# Side-chain swaps in a minibinder for a YwpF-like protein

The target is a bacterial YwpF-like protein.

Target sequence: MKTFKIVSLSIVKSGERKKIPFIDGLIINKEDGRGTWLIEAYMDSGQAPFFAEAEKNQQELETEVVITYENNDPAPLTTHVRGIKEFGGTVSVLLEGTMRSRRIALAEKVLRDLVQKGYEGEALIEEFKARLNGKSRSTS

Starting binder: QSLRELLRDVLREAGYDEFDIDAVLSRFFPGPRTAEGYKEYLERRKKLGLENYPPLIDKEFLQ

In silico complex, binder last:
């Protein structure tokens, strides 16, 4: 698994973006072959009711995180609350979900298509490179 | 050189950062379940000053 610092956490609800103030947080790529990601965020205990209600209702959360540097584009995820731990004045929240980025989905779709068409080894590498650069068309 | 690493090089040349590359490849190649990754998670938590609190992510959660 690989761990990254987050610098921003937001929940999108009914088209409205709500930035969640937090002390510090991590996003973790579980590397499980299913595309599972985890977010562990530490925040003021005043945030606990929102996440506790979402957990109770098994609510799907449209989540955006900015990773590592403030000027990076937000990474969109679909998550659920997996756990909440209170430490007096602070709370730790664990979210689990999948990445919804269009850029990631594009590369994933191209690679999946090539594998399904039987490309292997050097041919897979060359065709993947060509399609990501926009030099080749899908012409099965 | 493994297929995974060759594909990583292609994605890097196409302008994907390491985060996005890992996101794409984690859909096709499960990573090895090593104590190394869990140790790195715990060390990151320690640097954040959280070593005195139980982690919400434990070895059972990693399977």
């Amino acid at each position: 698994m690989k761990t990254f610092k987050i610098v921003s956490l937001s929940i999108v609800k009914s088209g409205e973006r709500k930035k969640i103030p937090f002390i510090d947080g991590l996003i973790i790529n579980k590397e499980d072959g299913r595309g599972t990601w985890l977010i562990e965020a530490y925040m003021d205990s005043g945030q606990a009711p929102f996440f506790a209600e979402a957990e109770k209702n098994q609510q799907e959360l449209e989540t955006e995180v900015v990773i590592t540097y403030e000027n990076n584009d937000p990474a969109p995820l679909t998550t659920h609350v997996r756990g909440i731990k209170e430490f007096g004045g602070t709370v730790s929240v664990l979210l689990e979900g999948t990445m919804r980025s269009r850029r990631i989905a594009l590369a994933e779709k191209v690679l999946r298509d090539l594998v399904q068409k039987g490309y292997e080894g050097e041919a897979l590498i060359e065709e993947f490179k060509a399609r990501l650069n926009g030099k080749s068309r899908s012409t099965s | 050189q493994s297929l995974r690493e060759l594909l990583r090089d292609v994605l890097r040349e196409a302008g994907y950062d390491e985060f996005d590359i890992d996101a794409v490849l984690s859909r096709f190649f499960p990573g090895p379940r090593t104590a190394e990754g869990y140790k790195e998670y715990l060390e990151r938590r320690k640097k954040l000053g959280l070593e005195n609190y139980p982690p919400l992510i434990d070895k059972e959660f990693l399977q």

Every structure and every shift in binding described here comes from computation rather than measurement.

## D20E

D20, in the binder's second helix, rests against target I104. If the D20E variant were made, would it lose grip on the target?

No, its predicted grip stays about the same. The longer glutamate keeps I104 and forms a salt bridge with target R103, but binder D22 loses its bridge to target K2, perhaps cancelling the gain. The starting design remains the current lead.

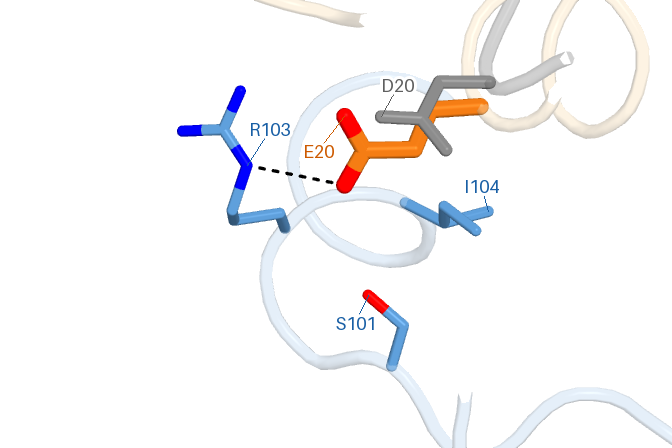
D20E near target R103 and I104, with the old side chain gray, the new one orange and target residues blue. These views use one predicted model apiece and draw its polar contacts as dashes; the text counts only contacts that most of the models share.

## V24I

Binder V24, also in helix 2, touches target I104 and A107. True or false: would V24I boost affinity?

False; predicted affinity stays level, and the swap is dropped. Isoleucine keeps both contacts and reaches target E108, so the extra methyl group seems tolerated but unnecessary.

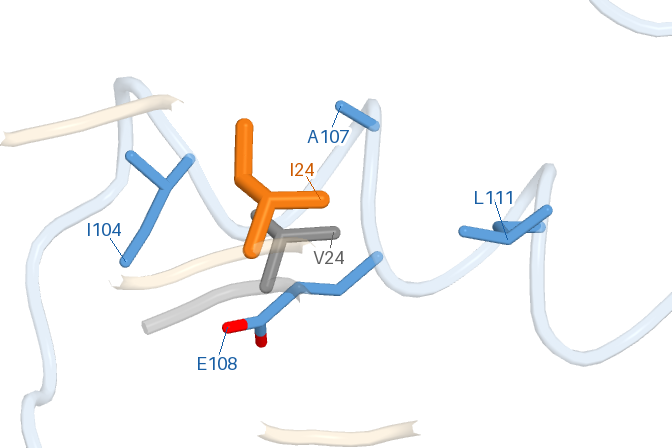
V24I beside target I104, A107, E108 and L111.

## L3Q and Y16W

Binder L3, in helix 1, meets target L124 and I125, while loop residue Y16 touches target A107 and hydrogen-bonds to R103's backbone. Is this binder improved by L3Q with Y16W?

It appears not; modelled binding worsens. Tryptophan lies against target R103, I104 and A107 without that bond, and glutamine only grazes leucine's former partners. Lost hydrophobic packing may be responsible, though neither swap is tested alone.

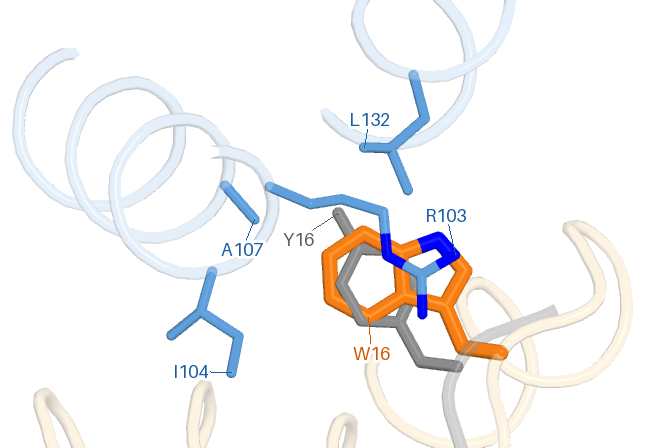
Y16W among target R103, I104, A107 and L132.

## Q63W

The binder's last residue, Q63, has no stable target contact. Would Q63W loosen the binder's grip?

No, the computed grip is essentially unchanged, and glutamine stays. Tryptophan finds no lasting partner either, which probably explains why its bulk adds nothing.

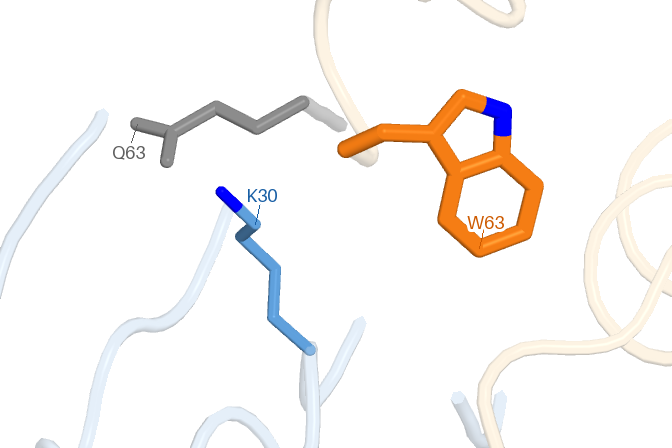
Q63W near target K30.

## F28Y and L48E

Binder F28, in helix 2, contacts target E108, L111 and R112; binder L48, in helix 3, contacts target D24 and L26. Is it true that F28Y with L48E would raise affinity?

No, predicted affinity falls. Tyrosine hydrogen-bonds to the backbone of target E108 and R112, and glutamate forms a salt bridge with target K5. These bonds may not repay the cost of stripping water from the new polar groups.

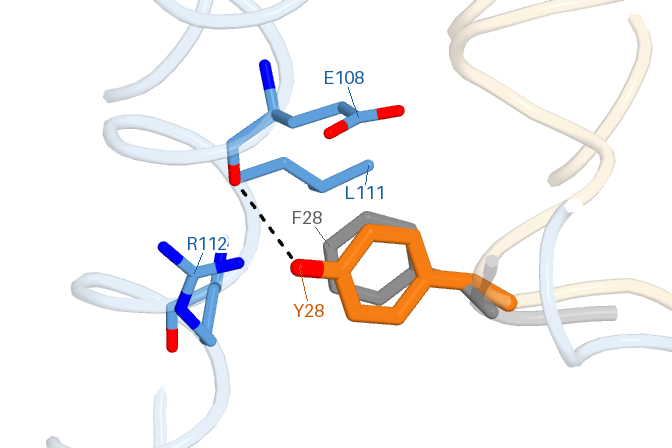
F28Y against target E108, L111 and R112.

## R44M and I57V

Binder R44, in helix 3, lies against target T3 and L26, and loop residue I57 against target I28, L38 and L94. Do R44M and I57V improve the binder?

It appears so: predicted binding strengthens, and this variant becomes the current lead. Methionine keeps arginine's partners, while valine lets go of target L94. Elsewhere, binder L7 gains target L124 and binder Y16 moves from target R103 to I104. An uncharged side chain may suit target L26 better, but the credit cannot be divided between the swaps.

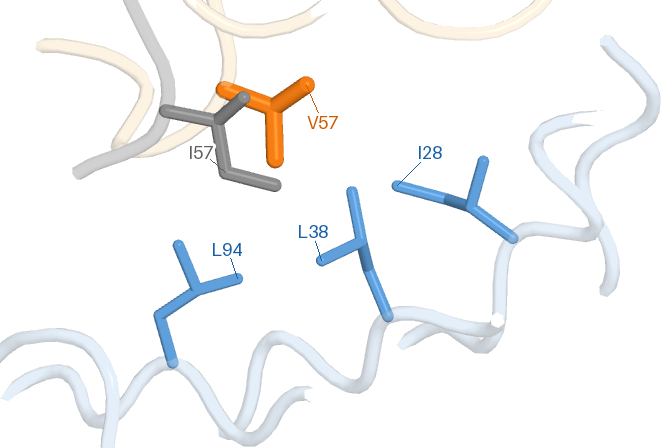
I57V beside target I28, L38 and L94.

## F19Y

Binder F19, in helix 2, nestles among target F4, W37, I67 and M99. Would an F19Y variant lose grip?

Yes, its modelled grip loosens sharply. Tyrosine hydrogen-bonds to target T68 but loses W37 and M99. This hydrophobic pocket apparently cannot take the added hydroxyl without disturbing the ring's fit.

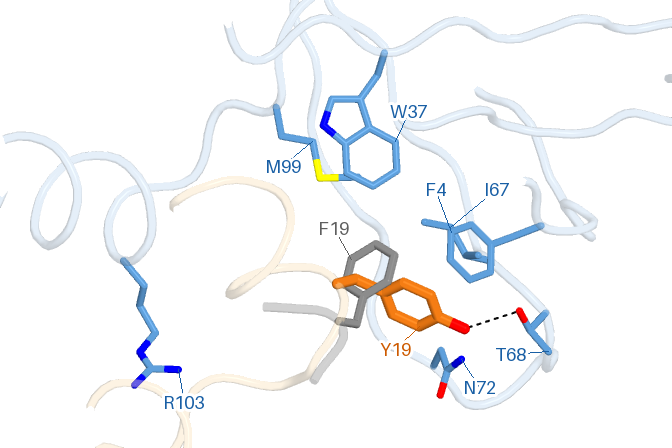
F19Y among target F4, W37, I67, T68 and M99.

## F28Y and L48E alongside M44 and V57

In the current lead, F28 touches target L111 and R112, and L48 touches target K5, D24 and L26. True or false: would F28Y with L48E boost affinity here?

False; predicted affinity drops steeply. Tyrosine again makes hydrogen bonds. Glutamate pairs with target K5, but loses L26 and sits near the negative D24. That repulsion and lost packing may contribute, though tyrosine could share the blame.

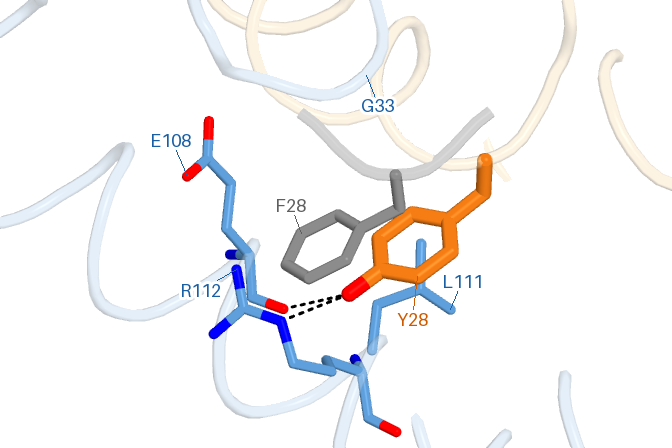
F28Y with target G33, E108, L111 and R112.

## F19I and P30N

Binder F19 occupies its hydrophobic pocket, and loop residue P30 leans on target D32. Is the binder improved by F19I with P30N?

It appears not; computed binding weakens. Asparagine adds a hydrogen bond to target G33's backbone, but isoleucine misses target W37. Poorer pocket filling, or a floppier loop without proline, could explain the loss.

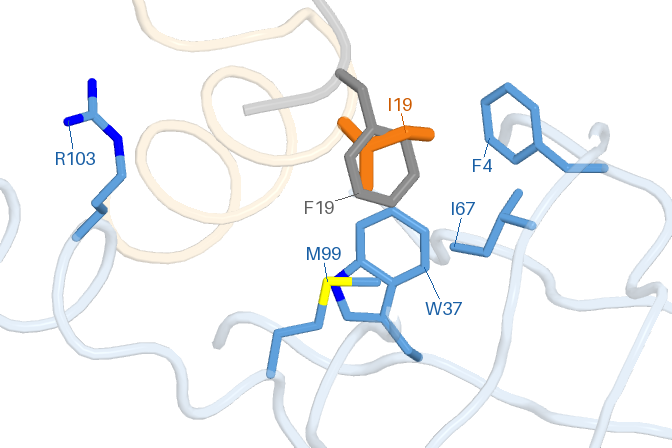
F19I among target F4, W37, I67 and M99.

## L48R

Binder L48 spans target K5, D24 and L26. If L48R were made, would the grip slacken?

Yes, it is expected to. Arginine forms a salt bridge with target D24, but approaches the positive K5 and loses L26. With opposite target charges side by side, either charge at this position risks repulsion, which probably favors neutral leucine.

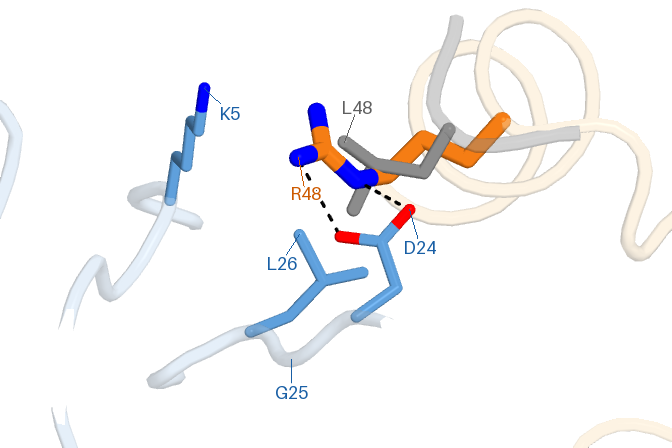
L48R beside target K5, D24 and L26.

## Y41L

Binder Y41, in helix 3, covers target M1, L26, I28 and E40, and hydrogen-bonds to E40. Is it true that Y41L would increase affinity?

No, modelled affinity goes down. Leucine retains only target M1 and I28, suggesting that hydrophobicity alone cannot replace tyrosine's reach and hydroxyl.

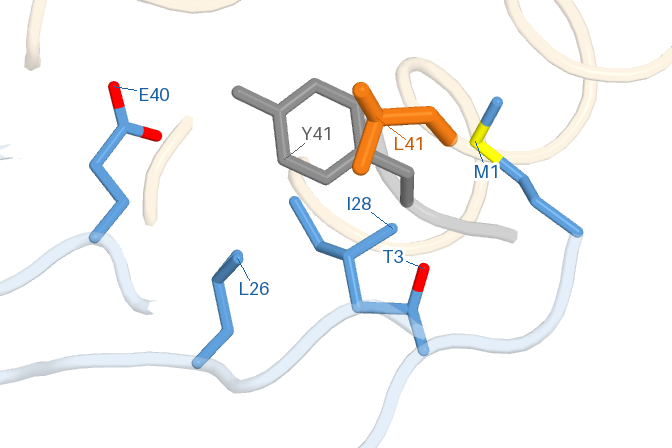
Y41L with target M1, L26, I28 and E40.

## L7D

Binder L7, in helix 1, sits among target L111, L124, I125 and F128. Does L7D make a better binder?

It appears not; predicted binding is far worse. The variant cannot be placed reliably on the target, so its contacts are unknown. Burying a charge in such an oily patch is the likely problem.

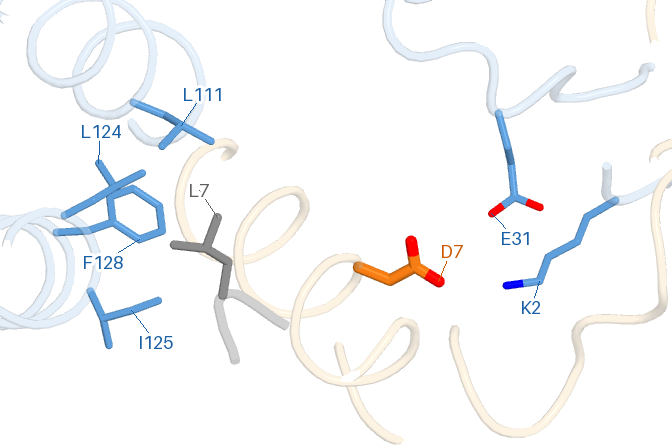
L7D laid onto the earlier design's pose, near target L111, L124, I125 and F128.

## Y41S

Binder Y41 offers both a broad ring and a hydrogen bond to target E40. Would Y41S cost the binder grip?

Yes, the computed grip loosens. Serine merely brushes target M1, T3 and I28. It has a hydroxyl but seems too short to reach E40, and like leucine it gives up some of the ring's packing.

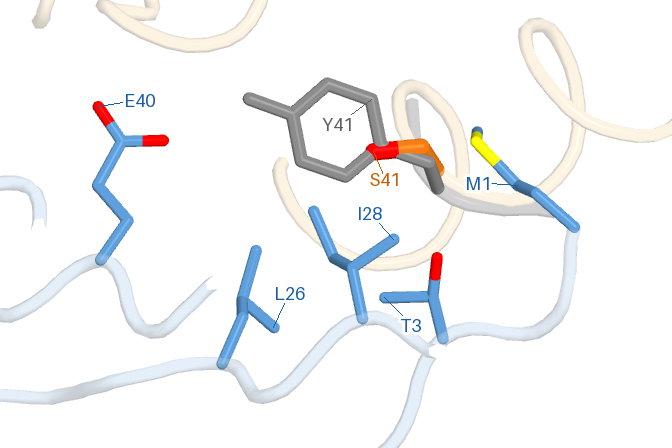
Y41S near target M1, T3, I28 and E40.

## V10L and L11A

In the binder's first helix, V10 touches target F128 and K129, and L11 also meets F128. True or false: would V10L with L11A lift affinity?

False; predicted affinity declines. The new leucine adds target I125, but alanine hardly reaches F128, and binder E13 loses its salt bridge to target K129. Added bulk at one position apparently fails to offset these losses.

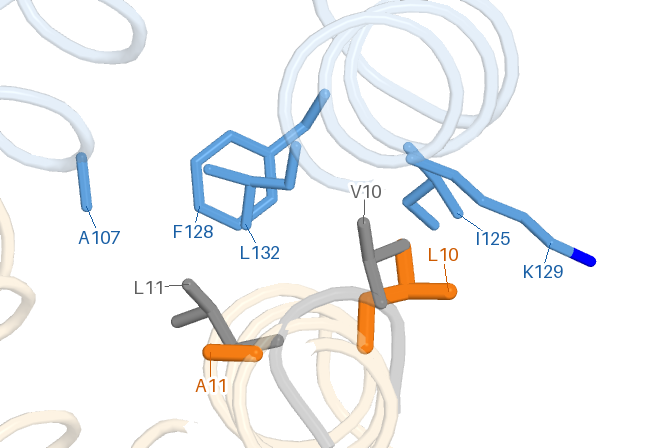
V10L and L11A facing target I125, F128, K129 and L132.

## G31N and G37M

Binder loop residue G31 shares a backbone hydrogen bond with target E31, and binder G37, in helix 3, skims target M1. Is the binder improved by G31N with G37M?

It appears not; modelled binding worsens greatly. The backbone bond survives and methionine gains target K30, so these contacts do not explain the result. Either site may need glycine's small size or backbone freedom.

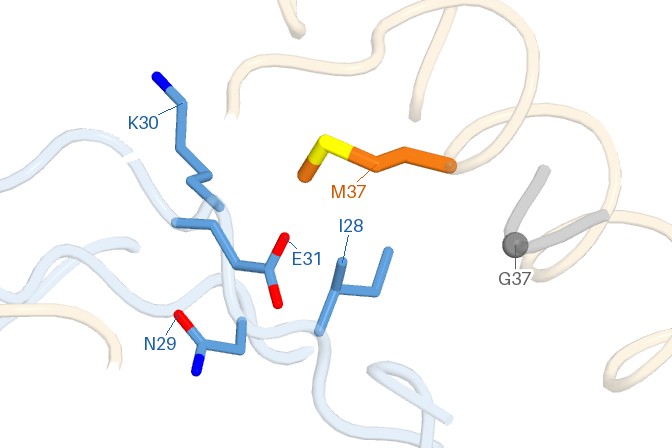
G37M near target I28, N29, K30 and E31, with the old binder laid onto the new pose.

## F28W and F29L

Binder F28 rests on target L111 and R112, while its loop neighbor F29 lightly touches target G33, L111 and L124. Would a variant with F28W and F29L lose grip?

Yes, its predicted grip loosens greatly. Tryptophan adds target V115, but leucine grazes only G33, and binder L3 and L7 lose target I125 and L124, respectively. The pair may disturb how helix 1 is seated.

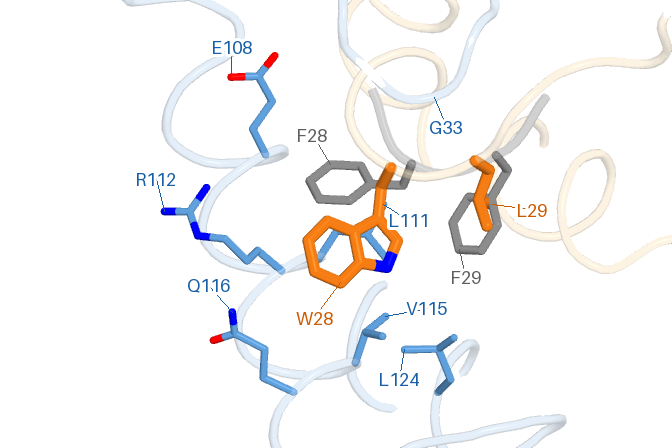
F28W and F29L near target G33, L111, R112, V115 and L124.

## F29T and P30T

Binder F29 makes only glancing target contact, and P30 adjoins target D32. Is it true that F29T with P30T would boost affinity?

No, computed affinity falls a long way. Binder T30 keeps target D32, and T29 skims target E31 and G33. Such modest local changes explain little, but the original residues may help hold the binder's loop in shape.

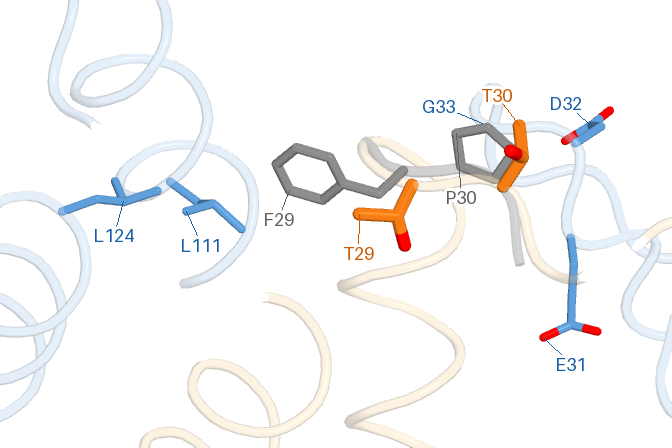
F29T and P30T near target E31, D32 and G33.

## V57R

Binder loop residue V57 touches target I28 and L38. Is this binder improved by V57R?

It appears so: predicted binding strengthens, and the variant becomes the current lead. Arginine has no stable target contact, so direct packing does not explain the gain. Binder F61 now reaches target M1 and I28, and binder L50 reaches target D24, although binder L56 loses its hydrogen bond to target E40. Withdrawing position 57 from the interface may let its neighbors settle better.

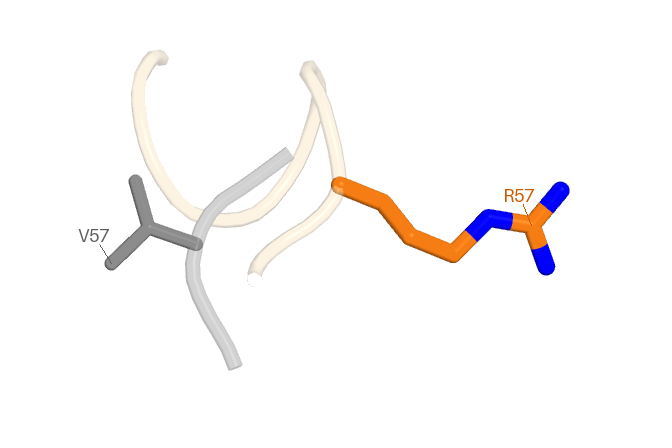
V57R with the old binder laid onto the new pose and no target residue close enough to draw.

## The final design: R44M and I57R

The best design carries R44M and, by way of valine, I57R. It is predicted to bind far better than the start, with a confidently modelled interface.

Final binder: QSLRELLRDVLREAGYDEFDIDAVLSRFFPGPRTAEGYKEYLEMRKKLGLENYPPLRDKEFLQ

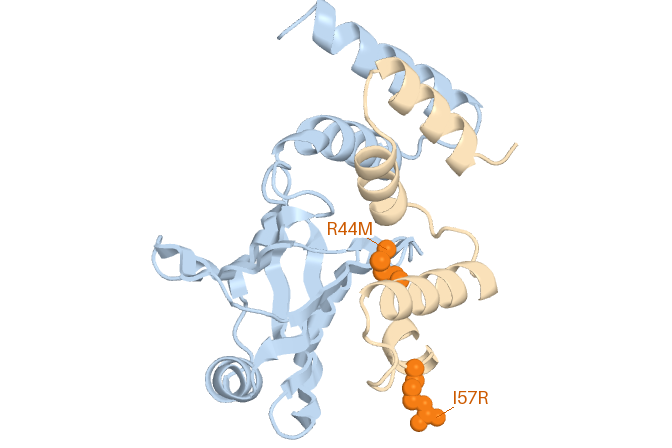
The final complex, with the target pale blue, the binder pale orange and the changed side chains M44 and R57 as orange spheres.

## What does this target want from a binder?

The predictions favor well-fitted hydrophobic anchors: binder L7 against target L111, L124, I125 and F128, and binder F19 in the pocket of target F4, W37, I67 and M99. In helix 3, they favor Y41, whose ring packs while its hydroxyl reaches target E40, and neutral L48 beside target K5 and D24.

Paired swaps suggest, less firmly, keeping binder L3, L11 and F28, the F29–P30–G31 loop and G37, and using methionine at 44. Position 57 need not touch the target, and arginine fares better there than valine.

The predictions argue against a charge at binder position 7 or 48, a hydroxyl on the ring at 19, and a smaller side chain at 41. In these variants, new hydrogen bonds and salt bridges do not make up for disturbing an anchor.